Target, the co-chaperone DjlA N-terminal domain-containing protein from Vibrio: MKMENNYLTEVFTTKRSKENLVHALAKLAYADNQVDKTEIQIVQEIALQVGLGQEIPSQQEVKEIKILFDNREQEISFFKEAIRLAIVDENYSDIEREFLKSLSESFGWSKEDFSKLEEEQESLHWLKHTQTIELD

Starting binder, a nanobody (VHH): EVQLVESGGGLVQPGGSLRLSCAASGFLIEDYSMSWVRQAPGKGLEWVSYISRNQGFTNYADSVKGRFTISRDNSKNTLYLQMNSLRAEDTASYYCARHKDWKPPSIVWGQGTLVTVSS

This is the structural model for those sequences.
């Protein structure tokens, strides 16, 4: 059973690794040049959860950030959070998806591994989410 | 024309089994992720099962895990849901859904088939 509030601090154990996570998520939230307040608020909540306070880099500051993680477990956790962030507000753009796909390739992920992770997160979104969708 | 047609619903006693079918036309089911979704009377939609396009990955809601099995037969272009150990709370209309991606407007729905679990 995963503890909902603590798993990120178990994977991102140093201040630098926590900053890498938050900065990468902020860069994703700005990727399509349309700042979504819901996505920014979620990134701020993650920053608080990992102990960095609510201040995140500005849109200008993220342009210079290089996204790097210490190991595969951090990469997986980042992509899980990034995909969840993008899906939750239903504004996941093709720009954001291509950003994540390109990033996974730069980390040496196969296209199959990234696609599997996307499909797992999609399934979790639908299986754990109750939506009011009119079928008529 | 893209179309999904469900069948196999009906009245069944608690503990019984049913197999639902979803016949697809106008597209190949192997090219899409697919789901079974149910709606109990007066309730919202609950996704009960998901299968990826590459058959290597399936997933289930906790409420049905171990009792329901999603599968597909690409040669018949048909999706299935095997439902075992049925309970009264499984009573719902069951819908087949085709995903293009995770955005709701991209989902293609069938018309549903009613499952009633009652003594």
């Amino acid at each position: 059973m995963k503890m909902e509030n603590n798993y990120l601090t178990e994977v991102f154990t140093t201040k630098r690794s926590k900053e890498n996570l938050v900065h990468a998520l902020a860069k994703l939230a700005y990727a399509d040049n349309q700042v979504d307040k819901t996505e920014i608020q979620i990134v701020q909540e993650i920053a608080l959860q990992v102990g960095l306070g609510q201040e995140i880099p500005s849109q200008q500051e993220v342009k210079e950030i290089k996204i790097l993680f210490d190991n595969r477990e951090q990469e997986i956790s980042f992509f899980k959070e990034a995909i969840r962030l993008a899906i939750v507000d239903e504004n996941y753009s093709d720009i954001e998806r291509e950003f994540l796909k390109s990033l996974s390739e730069s980390f040496g992920w196969s296209k199959e591994d990234f696609s599997k992770l996307e499909e797992e997160q999609e399934s979790l979104h639908w299986l754990k989410h109750t939506q009011t969708i009119e079928l008529d | 024309e893209v179309q999904l047609v469900e069948s196999g619903g009906g009245l069944v006693q608690p503990g019984g089994s049913l197999r639902l079918s979803c016949a697809a036309s106008g597209f190949l089911i192997e090219d899409y992720s697919m789901s079974w979704v149910r709606q109990a009377p007066g309730k919202g939609l609950e996704w009960v099962s998901y299968i990826s396009r590459n058959q290597g990955f399936t997933n289930y809601a906790d409420s049905v895990k171990g009792r329901f099995t999603i599968s597909r037969d690409n040669s018949k272009n048909t999706l299935y849901l095997q439902m075992n150990s049925l309970r009264a709370e499984d009573t719902a209309s069951y819908y087949c859904a085709r995903h293009k991606d995770w955005k709701p407007p991209s989902i293609v729905w069938g018309q549903g088939t009613l499952v009633t679990v009652s003594s």

The site centres on an acidic helical stretch of the target, where E118, E119, E120 and E122 give way to W126 and L127, followed by a tail bearing I133 and L135. Target I87, E90 and Y92 lie alongside. The binder's CDR2 meets the acidic stretch, CDR3 reaches from I87 to W126, and the framework covers the tail. Numbering is sequential along each chain, with no antibody scheme. All structures and effects on binding are a prediction model's plausible guesses, and none is measured. The starting binder is the first baseline.

D101R/P104L, in CDR3, is expected to hurt. Binder D101 only grazes target E122, while binder P104 rests against target E90 and W126. Losing proline may loosen the loop, but the variant cannot be placed reliably on the target, so the cause is uncertain.

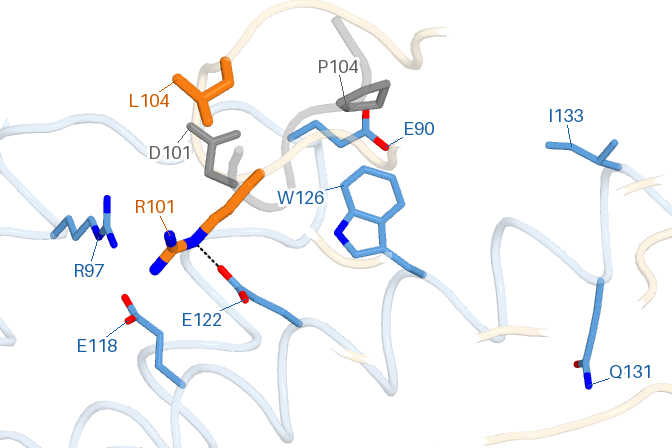
D101R/P104L near target E90, E122 and W126, with old side chains gray, new ones orange and target residues blue. Throughout, dashed lines are the polar contacts of just the one model drawn; the text goes by what most predictions agree on, which may be fewer bonds.

Y50F/S52D, in CDR2, is expected to hurt badly. Phenylalanine lacks the hydroxyl with which binder Y50 can hydrogen-bond to target E122, and aspartate puts a negative charge where binder S52 meets target E119. Either could explain why no convincing complex emerges.

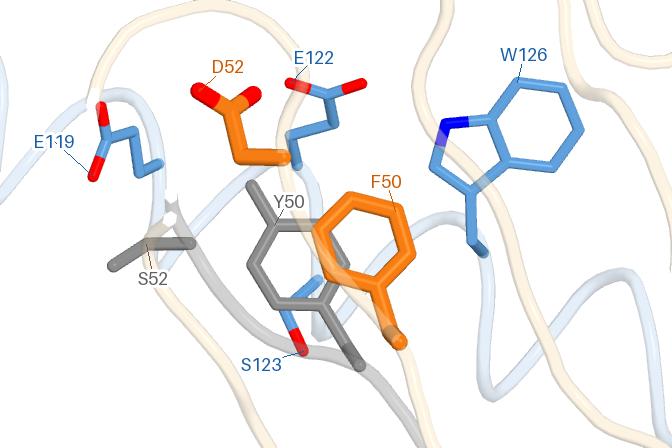
Y50F/S52D beside target E119, E122 and S123.

N54G/F57W is also expected to hurt a great deal. In the baseline's CDR2, N54 brushes target E119 and F57 lies against target E120 and S123. The variant's position is unresolved. Glycine may make the loop too flexible, or tryptophan may be too bulky against the helix.

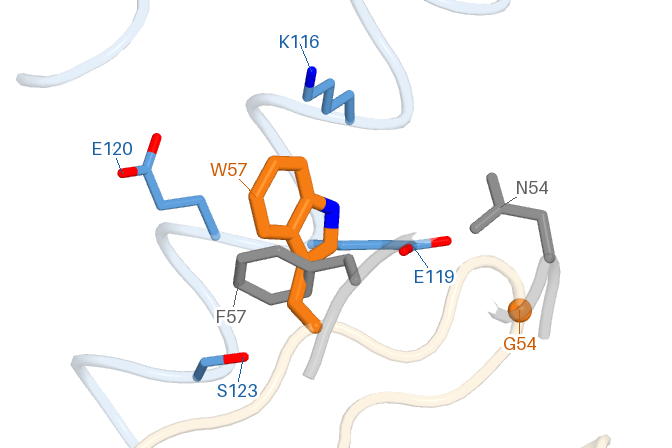
N54G/F57W with target K116, E119, E120 and S123.

D101R/P104Y is expected to hurt. Binder P104 again gives up its place on target E90 and W126, and no dependable arrangement results. Both proline replacements come with D101R, so the harm cannot be assigned to either position.

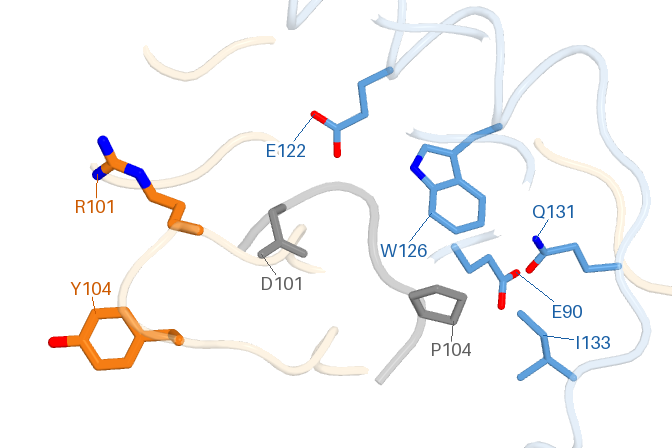
D101R/P104Y laid onto the baseline pose, near target E90, E122 and W126.

S106F is expected to make little difference. Binder S106, in CDR3, has no lasting contact, whereas phenylalanine reaches target W126. The binder shifts, gaining a hydrogen bond from its S52 to target E119 but losing the one from its Y50 to target E122. Such gains and losses may cancel, and the edit is not kept.

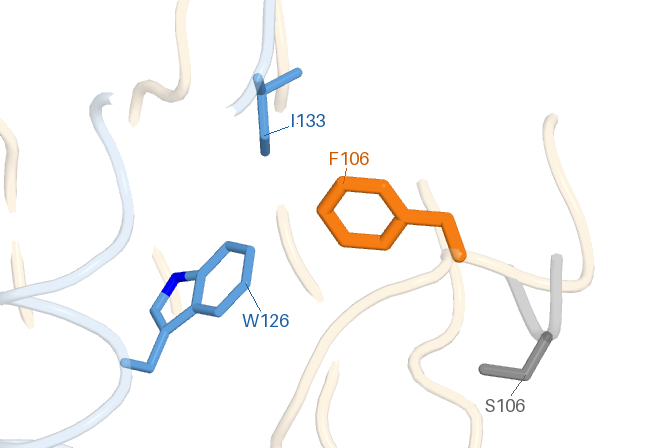
S106F beside target W126 and I133, with the old binder laid onto the new pose.

The variant S33D/W102I is expected to hurt. Binder W102, in CDR3, spreads across target I87, Y92, R97, E118 and E122, a surface that isoleucine probably cannot cover. In CDR1, aspartate adds negative charge where binder S33 skims target E119. Both explanations are tentative, since the variant has no trustworthy placement.

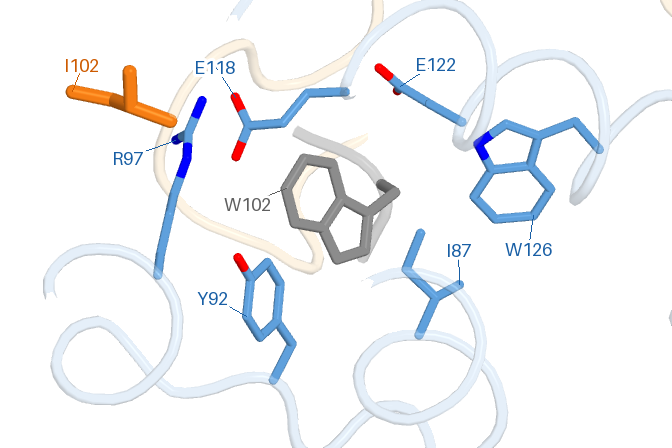
W102I laid onto the baseline pose, among target I87, Y92, R97, E118 and E122.

G56Y/P105R is expected to help, and it becomes the baseline. Neither original residue holds a steady contact. Now binder Y56, in CDR2, lies along target S115, K116 and E119, while binder R105, in CDR3, forms a salt bridge with target E90. The pose shifts, and binder S33 replaces binder Y50 as a hydrogen-bond partner of target E122. Added packing and complementary charge may both contribute.

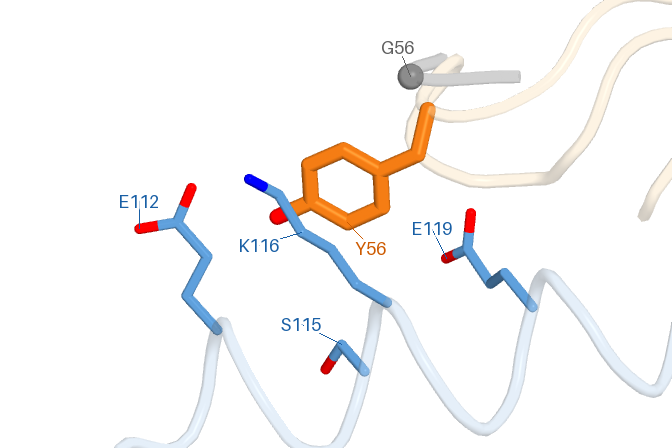
G56Y against target S115, K116 and E119, with the old binder laid onto the new pose.

S33R is expected to hurt severely. It replaces the small binder serine that now hydrogen-bonds to target E122, and the variant finds no clear seat. A positive charge looks suited to this acidic helix, but arginine is probably too long for the space.

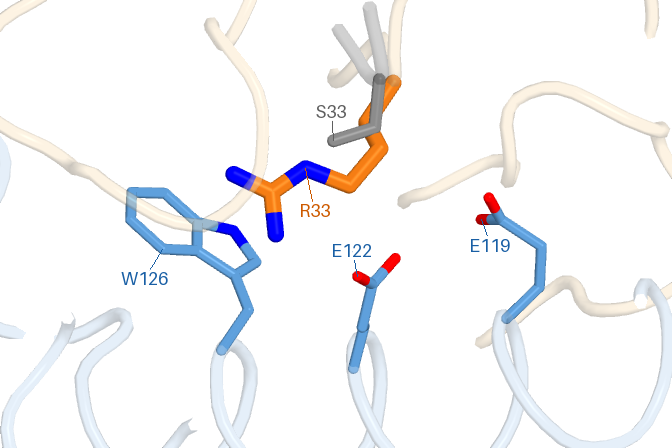
S33R near target E119, E122 and W126.

Y56R/F57R is expected to do considerable harm. The baseline's two aromatic rings together cover target S115, K116, E119 and E120, and with arginines there the binding geometry becomes uncertain. Lost ring packing and repulsion from target K116 may outweigh any attraction to the glutamates.

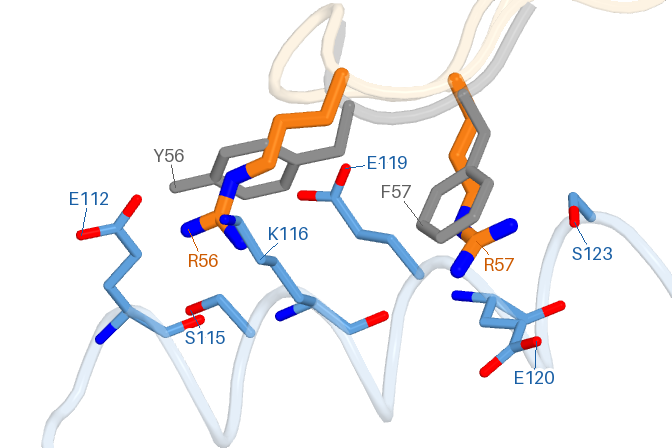
Y56R/F57R laid onto the baseline pose, by target S115, K116, E119 and E120.

F57V/W102F is expected to help, and both edits join the baseline. Binder V57 stays on target E119 and E120 while letting go of K116. Binder F102 keeps target I87, Y92, E122 and H125, including a backbone hydrogen bond to H125, and trades I83, E118 and Q121 for E90. Target E122 switches its hydrogen bond from binder S33 back to binder Y50. Smaller hydrophobic side chains may seat more comfortably, though neither edit is tested alone.

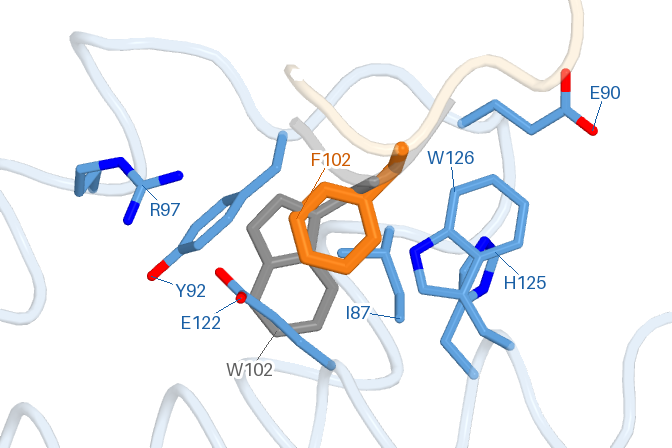
W102F among target I87, E90, Y92, E122 and H125.

Y50W/D101E is expected to hurt sharply. Binder Y50 hydrogen-bonds to target E122 and fits against S123 and W126, whereas binder D101 has only a glancing contact with target W126. No reliable complex is predicted. Crowding by tryptophan and loss of the hydroxyl are plausible causes, but the longer acid could also matter.

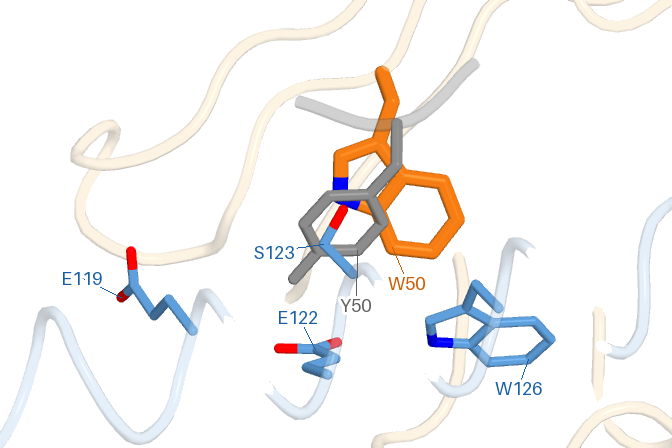
Y50W beside target E122, S123 and W126.

N54M/Y56I is expected to hurt. Binder N54 by now hydrogen-bonds to target E119, which methionine hardly reaches. Binder Y56 spans target E112, S115 and K116, and isoleucine retains only K116. Both edits thin CDR2's contact with the helix, which likely accounts for the result.

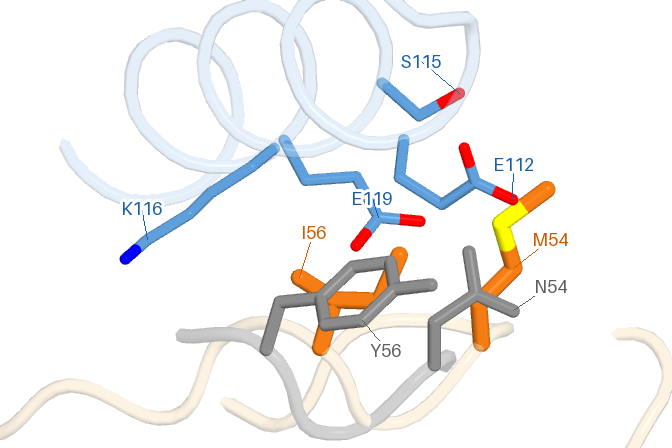
N54M/Y56I with target E112, S115, K116 and E119.

The single CDR3 edit H99L is expected to hurt. Histidine and leucine both touch target W126, although binder W47 loses its contact with target H129. The contacts explain little here, but a flat, polar ring may support the loop better than leucine does.

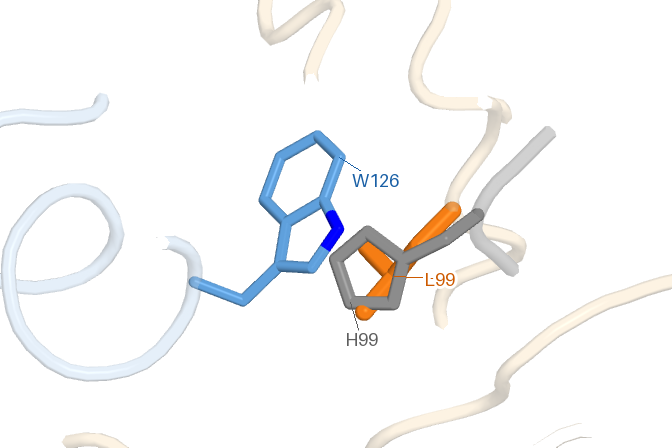
H99L next to target W126.

S106F, tried on the current baseline, is expected to help and is carried forward. Where serine has no stable partner, binder F106 nestles among target W126, I133 and L135, and its backbone hydrogen-bonds to the backbone of target E134 and D136. The binder shifts, bringing its framework V37 onto target I133 and taking its Y50 off target E122. The same edit is neutral on the starting binder, so the edits kept since then seem to let it engage the tail.

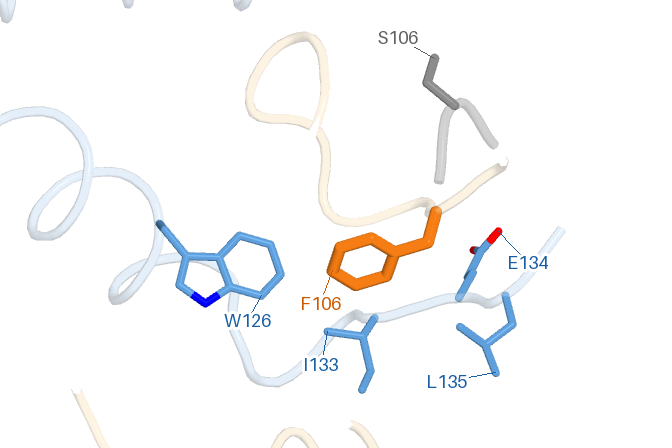
S106F among target W126, I133, E134 and L135, with the old binder laid onto the new pose.

D101F/V108T is expected to leave binding about the same, so the baseline stands. Binder D101 scarcely meets target E90, while F101 lies against target Y92, R97 and E122. Binder position 108 makes no steady contact either way. Meanwhile binder V37 loses target I133, and binder L45 loses target E134 and L135, so the new packing may be paid for at the tail.

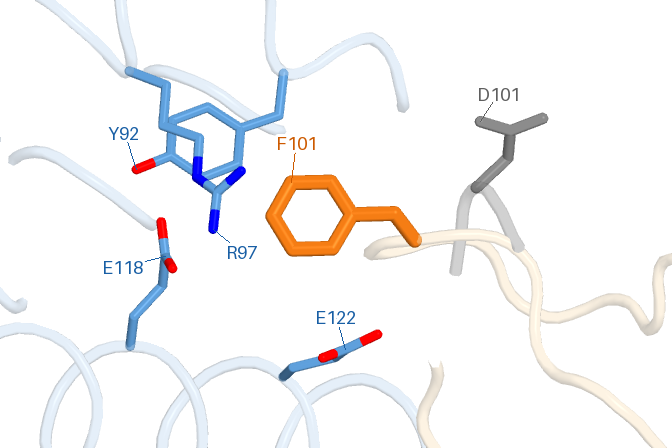
D101F near target Y92, R97, E118 and E122, with the old binder laid onto the new pose.

The best design carries G56Y/F57V/W102F/P105R/S106F. Together these edits are expected to help greatly relative to the start, with moderate confidence in the modelled interface.

Its sequence: EVQLVESGGGLVQPGGSLRLSCAASGFLIEDYSMSWVRQAPGKGLEWVSYISRNQYVTNYADSVKGRFTISRDNSKNTLYLQMNSLRAEDTASYYCARHKDFKPRFIVWGQGTLVTVSS

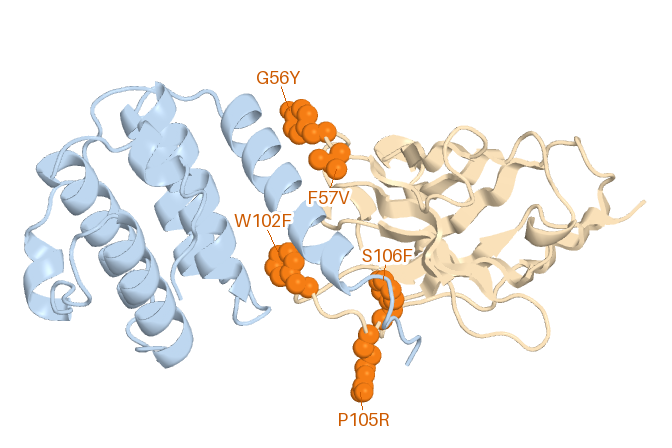
The whole final complex, with the target pale blue, the binder pale orange and side chains that differ from the start as orange spheres.

The predictions favor a binder that holds both the acidic helix and the hydrophobic surface running into the tail. Along the helix, they favor compact polar groups at binder S52 and N54 to hydrogen-bond with target E119, and binder R53 to pair with target E118, E119 and E122. Binder Y50 sits on target S123 and W126, an aromatic ring at binder 56 covers target S115 and K116, and valine suffices at binder 57.

In CDR3, the favored design has phenylalanine at 102 against target I87, Y92 and H125, and keeps H99 and P104 on target W126. Binder F106 adds hydrophobic packing and backbone pairing along the tail, backed by framework V37, L45, W47, Y95 and W109, while binder R105 ends up paired with target D136.

The predictions argue most directly against arginine at binder 33 and leucine at 99. From paired edits, they also caution against replacing binder Y50, N54 or P104, placing acids near target E119, and trading the CDR2 rings for arginines simply because the target is acidic.